Side-chain replacements in a nanobody against a DUF2922 family protein

The target was a DUF2922 family protein from Bacillota.

Target sequence: MKVLELKFDTEIGKIVTISISDPKPNLTPDQIKTAMTAIIDSDVFHKEGYKFTAINQARIVARDVTEFDLMS

Starting nanobody, numbered sequentially along the chain: EVQLVESGGRLVRTGGSLRLSCAASGSISSFNLMGWFRQAPGKEREVVALILKNGVFTWHADFVKGRFTISRDNAKNTVYLQMNSLKPEDTAVYYCAAISAARSRKYWGQGTQVTVSS

Structure prediction before any mutation:
Amino acid sequence: MKVLELKFDTEIGKIVTISISDPKPNLTPDQIKTAMTAIIDSDVFHKEGYKFTAINQARIVARDVTEFDLMS
Amino acid sequence: EVQLVESGGRLVRTGGSLRLSCAASGSISSFNLMGWFRQAPGKEREVVALILKNGVFTWHADFVKGRFTISRDNAKNTVYLQMNSLKPEDTAVYYCAAISAARSRKYWGQGTQVTVSS
Repeated sequence: MKVLELKFDTEIGKIVTISISDPKPNLTPDQIKTAMTAIIDSDVFHKEGYKFTAINQARIVARDVTEFDLMS
Repeated sequence: EVQLVESGGRLVRTGGSLRLSCAASGSISSFNLMGWFRQAPGKEREVVALILKNGVFTWHADFVKGRFTISRDNAKNTVYLQMNSLKPEDTAVYYCAAISAARSRKYWGQGTQVTVSS
């Protein structure tokens, strides 16, 4: 399972993360930057008292889980 | 000039399903970002789902995750919102929106009413 995390600076100094589940393979940095810029310019996530102001970070987080049977 | 026209909103029972459509009067491949928003009476408009250029990303708000799915059909020039497992709190006017590649223009539809009865 992979999650693409898009992190944005806000006008009040908080960093906000927008998470995208199961991102498409082969995303390029330019595609990610274009998407994040569109999100900032559109102000679609505006909440009272702040706006997204800049790209902070983007990363893919993958988690692998191995469970051990300890009940027998 | 681009116009967006939503359709498909109606009254449905709790647990029901509904598919909203947003037809555009221009090519939707020219938009960097399109999405569905909703506004319940007395509340602020809130983002429900987003789809980025050519479907590279889709994003869904946590309050609809696993229940709603945004998609697009470039051949039909249409963006969809499939709504499953509807709840009374999903009652709102649903709006389609697009931001052109030029970044200076935001386009909003007129809205379609979705009402979910208990």

All structures and binding outcomes here were predicted from modeled complexes, and none was measured.

1. The nanobody received Leu33→Tyr in CDR1 and Thr58→Val in CDR2, and the predicted effect was negative. Leu33 had rested against Ala38 on a target helix, while Thr58 had only grazed target Ile20. The variant could not be placed reliably on the target, so crowding by the larger tyrosine was only one possible explanation. The starting design remained the current lead.

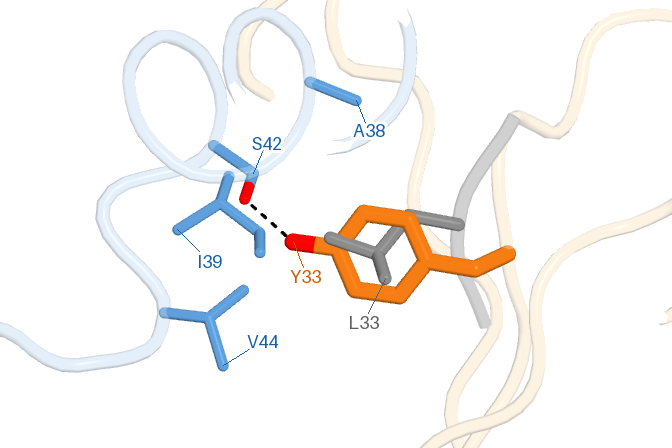
Leu33→Tyr is shown with the old side chain in gray, the new one in orange, and target Ala38, Ile39, Ser42 and Val44 in blue. Throughout, dashed lines are the polar contacts of just the one model drawn; the text counts only contacts that most of the models share.

2. Leu33→Glu, Val56→Ile, Phe57→His and Arg103→Ile, spread over all three CDRs, were together predicted to be very damaging. Phe57 had lain among target Leu4, Leu6, Ile20, Leu27 and Ala35, and Val56 against target Leu27, while Arg103 had no consistent partner. No dependable complex emerged, but polar side chains at 33 and 57 plausibly suited their nonpolar surroundings poorly.

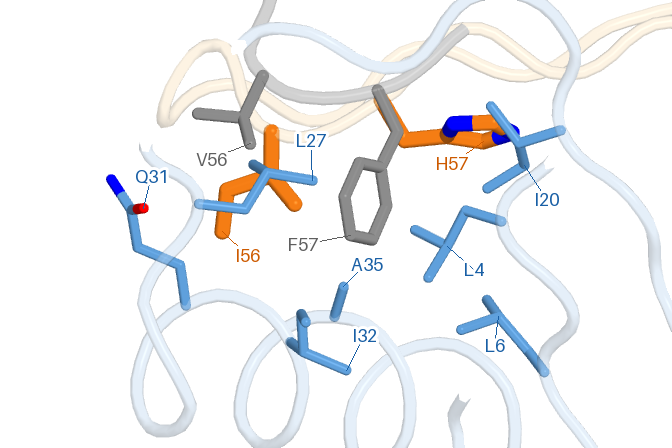
Phe57→His and Val56→Ile are overlaid on the earlier design's pose, near target Leu4, Ile20, Leu27 and Ala35.

3. With Val56→Tyr in CDR2 and Ile99→Tyr in CDR3, the nanobody was predicted to bind much more tightly. Tyr56 kept the contact with target Leu27 and added packing and a hydrogen bond to target Gln31. Tyr99 reached target Asp41 as well as Ser42, and the binder's Leu33 picked up target Ile39. Tyrosine combines a broad ring with a polar tip, which may have suited both partly polar sites. This variant became the current lead.

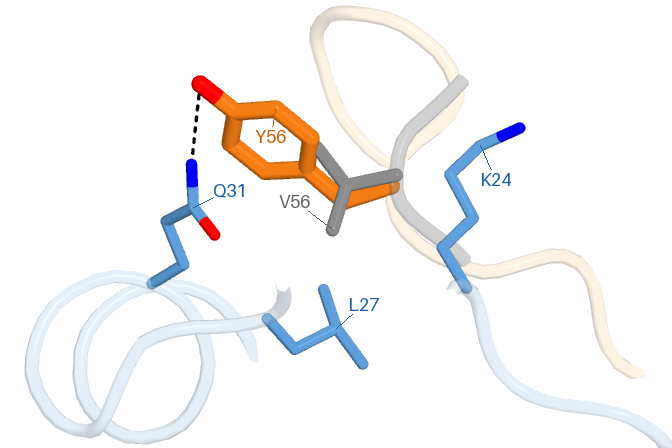
Val56→Tyr is shown beside target Lys24, Leu27 and Gln31.

4. The CDR2 pair Leu52→Phe and Phe57→Met was computed to be favorable. Leu52 had touched target Ala35, and the larger Phe52 also reached target Ile39, which the binder's Leu33 gave up. Met57 retained target Leu27 and Ala35 while trading Leu4 and Ile32 for Ile20. A flexible methionine may have fitted well beside the new ring, although neither replacement was tested alone. Both were carried forward.

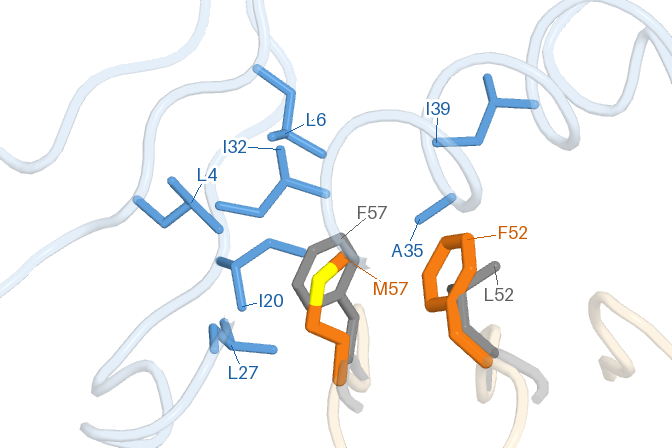
Phe57→Met and Leu52→Phe appear with target Ile20, Leu27, Ala35 and Ile39.

5. Phe52→His in CDR2 and Lys106→Phe in CDR3 were predicted to be harmful. His52 still met target Ala35 and Ile39, though with a more polar ring. Phe106 lay against target Ser42 and Val44 but could not make lysine's hydrogen bond to the Ser42 backbone. Either difference might have outweighed the gains elsewhere, which included a hydrogen bond from Tyr99 to the backbone of target Asp41.

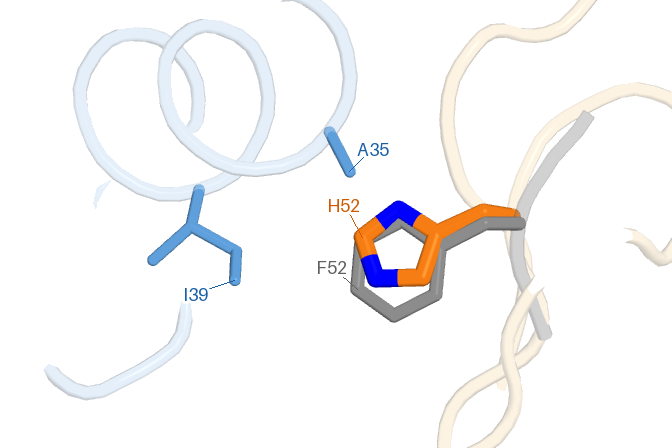
Phe52→His is shown next to target Ala35 and Ile39.

6. This round combined Gly55→Tyr in CDR2 with Tyr99→Glu in CDR3, and the predicted effect was strongly negative. Gly55 had brushed target Lys24, and its bulky successor found no lasting contact. Glu99 stayed against target Asp41 and Ser42 but lost Ala38. Repulsion between the glutamate and that aspartate was a likely cost, and removing glycine may also have strained the CDR2 loop.

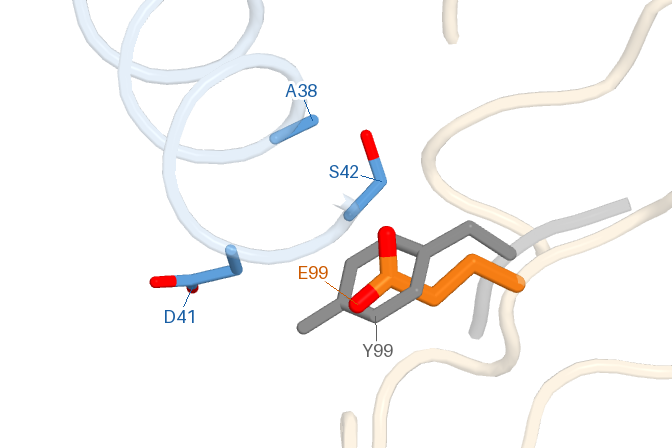
Tyr99→Glu is drawn with target Ala38, Asp41 and Ser42.

7. Thr58→Asn in CDR2 and Tyr99→Phe in CDR3 were predicted to be tolerated, with essentially no change. Asn58 skimmed target Ile20 as threonine had, and Phe99 covered the same target residues as tyrosine: Ala38, Asp41 and Ser42. This suggested that the hydroxyl of Tyr99 contributed little. The current lead was kept.

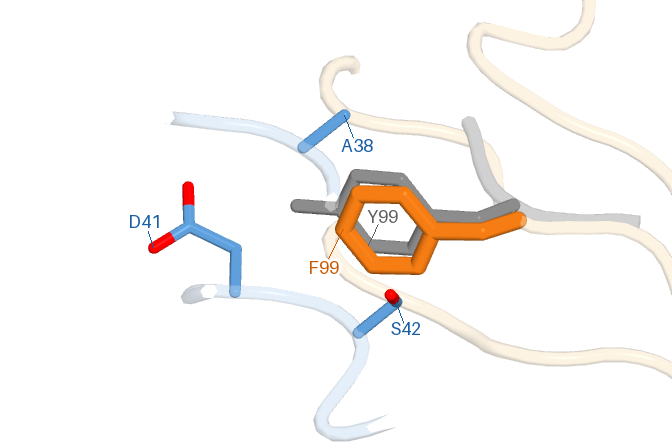
Tyr99→Phe appears beside target Ala38, Asp41 and Ser42.

8. A variant carrying Leu50→Val and Tyr56→Gly, both in CDR2, was predicted to bind more weakly. Val50 still reached target Phe45, but glycine had no side chain to cover target Leu27 and Gln31. The binder's Asn54 came against that glutamine instead, while its Trp59 lost target Ile20. Removing the tyrosine seemed the likelier cause, though the shorter valine may have contributed.

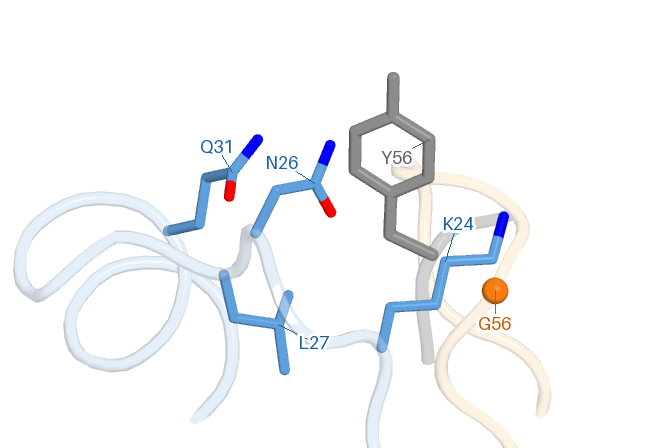
Tyr56→Gly is shown with target Lys24, Asn26, Leu27 and Gln31.

9. Asn54→Asp, Tyr56→Ala and Met57→Phe in CDR2, along with Tyr99→Ile in CDR3, were computed to be unfavorable. Position 54 had no stable partner in either form, and Phe57 added target Leu6 to methionine's contacts. Ala56, however, only grazed target Lys24, Leu27 and Gln31, and Ile99 held target Ser42 without Ala38 or Asp41. The surface surrendered by the two tyrosines probably mattered more than what was gained.

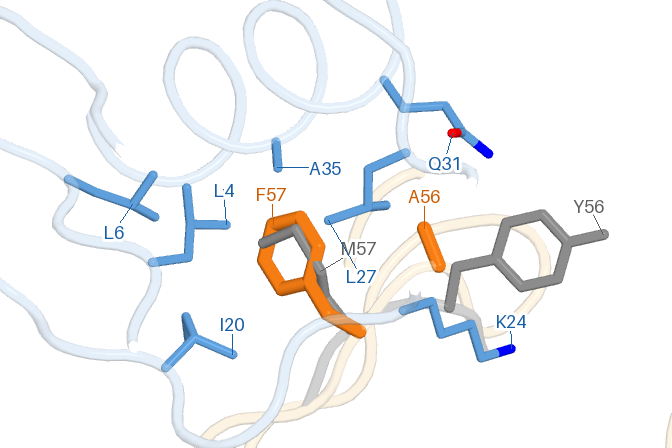
Met57→Phe and Tyr56→Ala are drawn among target Leu6, Ile20, Leu27, Gln31 and Ala35.

10. Pairing Phe52→Ser in CDR2 with Tyr99→Leu in CDR3 was predicted to be very harmful. The small, polar serine lost hold of target Ala35 and Ile39, probably leaving a hydrophobic stretch of helix poorly covered. Leu99 kept target Ser42 but exchanged Ala38 and Asp41 for Val44. New helix contacts from the binder's Asn32 and Ala101 evidently did not compensate.

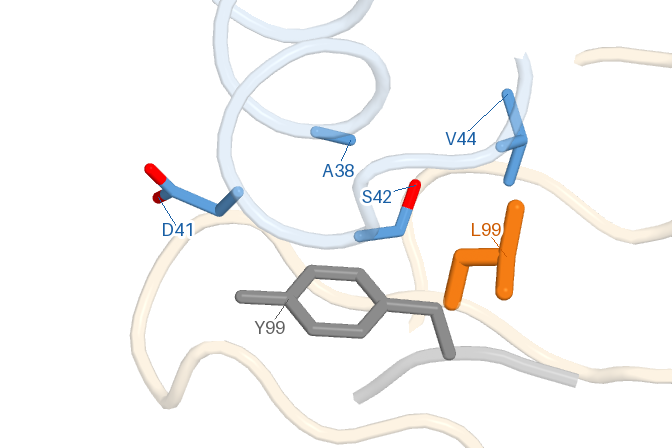
Tyr99→Leu is shown near target Ala38, Asp41, Ser42 and Val44.

11. For Asn32→Asp in CDR1 with Tyr56→Ala in CDR2, the predicted effect was sharply negative. Asn32 had lightly touched target Thr34 and Ala38, and Tyr56 had covered target Leu27 and Gln31. The variant's placement was too uncertain to reveal new contacts. Lost packing and an added negative charge near a helix bearing target Asp41 were both possible causes.

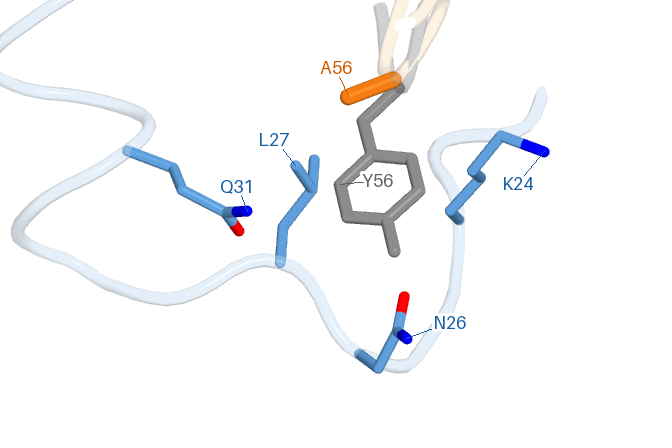
Tyr56→Ala is overlaid on the earlier design's pose, beside target Lys24, Asn26, Leu27 and Gln31.

12. Leu33→Ile in CDR1 joined Tyr56→Ala, Met57→Phe and Tyr99→Ile, giving a nanobody predicted to bind more weakly. Position 33 shifted from target Val44 to Ala38 and Ile39, and Phe57 added target Leu4 and Leu6. Meanwhile Ala56 lost target Gln31, and Ile99 lost target Ala38 and Asp41 while gaining Val44. As in round 9, extra hydrophobic contacts apparently could not offset this way of replacing the tyrosines.

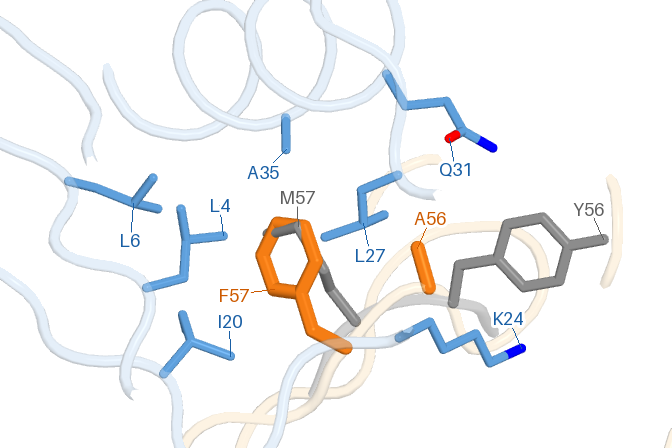
Met57→Phe and Tyr56→Ala appear with target Leu4, Leu6, Ile20, Leu27 and Gln31.

13. The adjacent CDR2 replacements Thr58→Phe and Trp59→Leu were predicted to be damaging. Position 58 remained at the fringe of target Ile20, and Leu59 met target Ile18, Ile20 and Phe45 just as tryptophan had. The contacts therefore did not explain the result, although leucine may have covered those partners less fully than a broad indole ring.

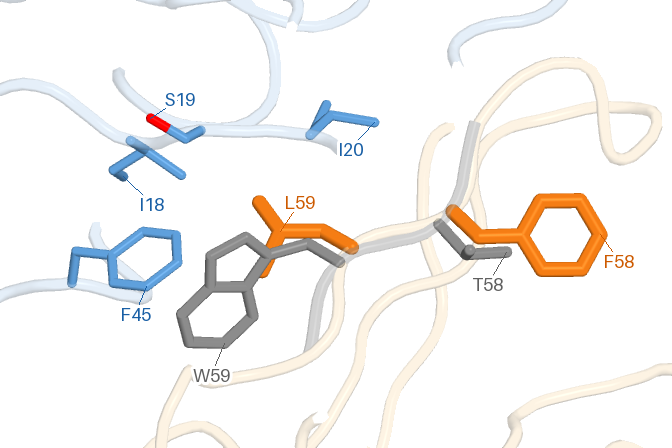
Trp59→Leu and Thr58→Phe are shown with target Ile18, Ser19, Ile20 and Phe45.

14. Phe52→Leu and Tyr56→Ala in CDR2, plus Tyr99→Ile and Lys106→Arg in CDR3, were computed to be highly unfavorable. Leu52 preserved contact with target Ala35 and Ile39, but Ala56 merely brushed target Lys24 and Leu27, and Ile99 retained only target Ser42. Arg106 kept the hydrogen bond to that serine's backbone without packing against the residue. Several losses of close fit probably added up.

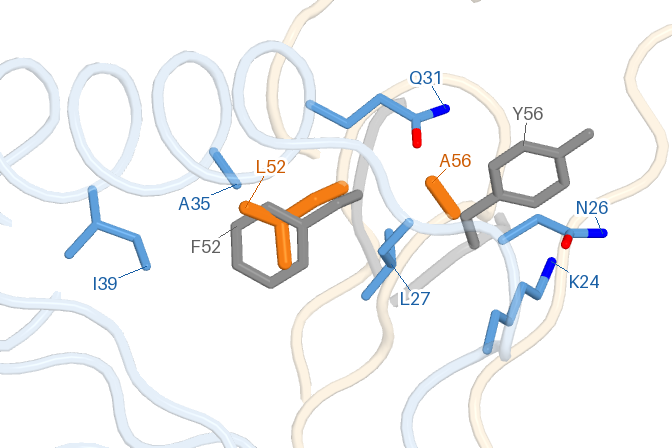
Tyr56→Ala and Phe52→Leu are drawn near target Leu27, Gln31, Ala35 and Ile39.

15. The predicted effect of Asn32→Ser in CDR1 and Tyr99→Arg in CDR3 was negative. Ser32 made only glancing contact with target Ala38. Arg99 lost that alanine, stayed against target Asp41 and Ser42, and formed a hydrogen bond to the Asp41 backbone. An arginine beside an aspartate can look attractive, but no salt bridge appeared, so the charge may have been poorly compensated.

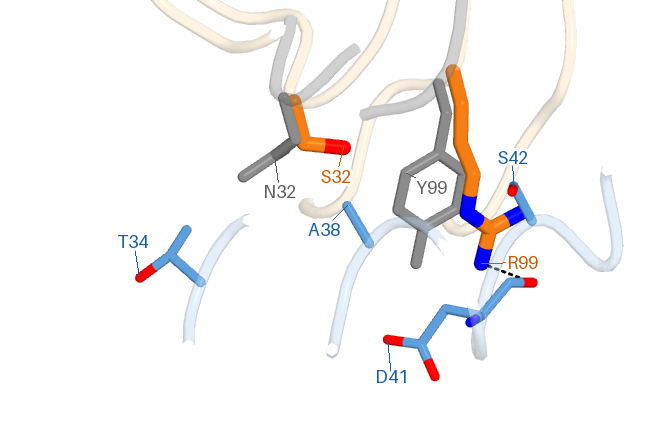
Tyr99→Arg and Asn32→Ser appear beside target Thr34, Ala38, Asp41 and Ser42.

16. With Asn32→Ser in CDR1, Leu50→Ile and Tyr56→Thr in CDR2, and Tyr99→Asn in CDR3, the nanobody was predicted to bind more tightly. Ser32 settled against target Ala38, Ile50 moved from target Phe45 to Val44, and Thr56 kept target Gln31 while releasing Leu27. Asn99 gave up target Ala38, retained Ser42 and formed a hydrogen bond to Asp41. The binder's Leu33 also gained target Ser42, and its Gly55 backbone hydrogen-bonded to target Lys24. Compact polar residues may thus have shared out the tyrosines' work, though no single replacement could be credited. All four passed into the current lead.

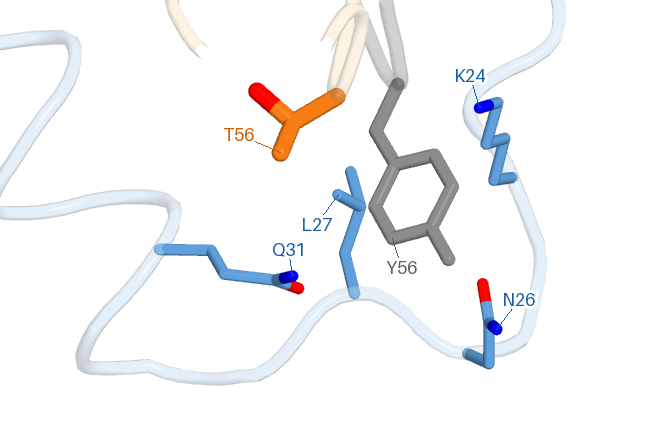
Tyr56→Thr is shown with target Lys24, Asn26, Leu27 and Gln31.

17. Phe52→Val in CDR2 and Asn99→Leu in CDR3 were predicted to be severely damaging. Phe52 had spanned target Ala35 and Ile39, and Asn99 had hydrogen-bonded to target Asp41. The variant yielded no trustworthy arrangement, but valine's short reach and leucine's lack of a polar group could have undone both interactions.

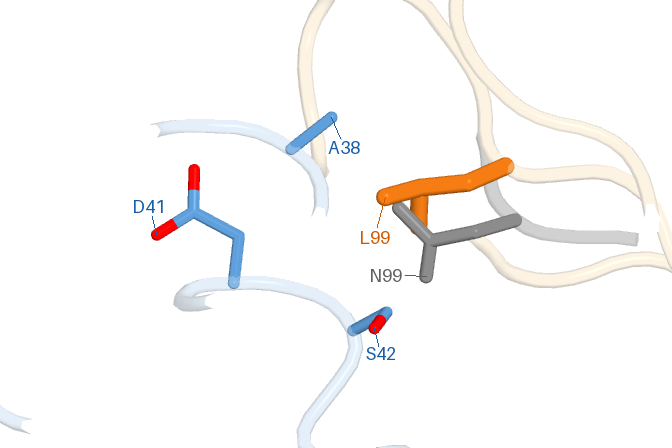
Asn99→Leu is drawn beside target Ala38, Asp41 and Ser42.

The best design overall came from round 16. It had a confidently modeled interface and was predicted to bind much more tightly than the start, from which it differed by Asn32→Ser, Leu50→Ile, Leu52→Phe, Val56→Thr, Phe57→Met and Ile99→Asn.

Final nanobody: EVQLVESGGRLVRTGGSLRLSCAASGSISSFSLMGWFRQAPGKEREVVAIIFKNGTMTWHADFVKGRFTISRDNAKNTVYLQMNSLKPEDTAVYYCAANSAARSRKYWGQGTQVTVSS

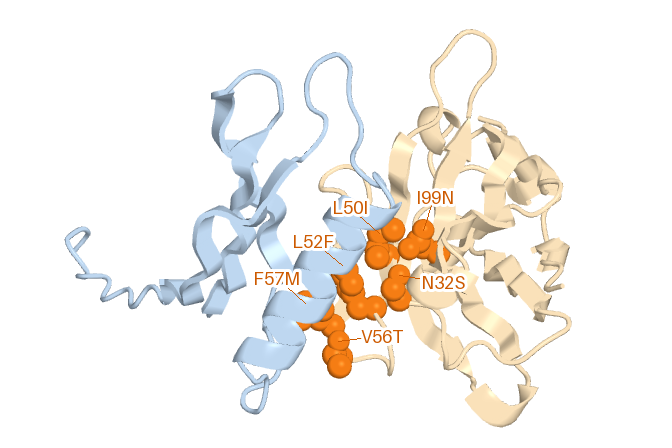
The whole final complex shows the target in pale blue, the binder in pale orange, and side chains that differ from the start as orange spheres.

The predictions favored a hydrophobic center built largely from CDR2. Phe52 covered target Ala35 and Ile39, Met57 lay among target Leu4, Ile20, Leu27, Ile32 and Ala35, and Trp59 spanned target Ile18, Ile20 and Phe45. The binder's Ile50 and framework residues Phe37 and Val47 met the target loop at Val44 and Phe45, while its Leu33 rested on target Ala38 and Ser42.

Around that center, the predictions favored tyrosine or threonine at binder position 56 to reach target Gln31, and lysine at 106 to engage target Ser42. At 99 they favored an uncharged side chain that reached target Asp41, either an aromatic ring or, alongside the other round 16 replacements, a hydrogen-bonding asparagine.

Designs were predicted to fare worse with smaller or polar residues at 52, glycine or alanine at 56, leucine at 59, tyrosine or glutamate at 33, and charged or branched aliphatic residues at 99. Because every round changed several positions, these preferences were inferred from combinations, and they were best supported at the repeatedly varied positions 52, 56 and 99.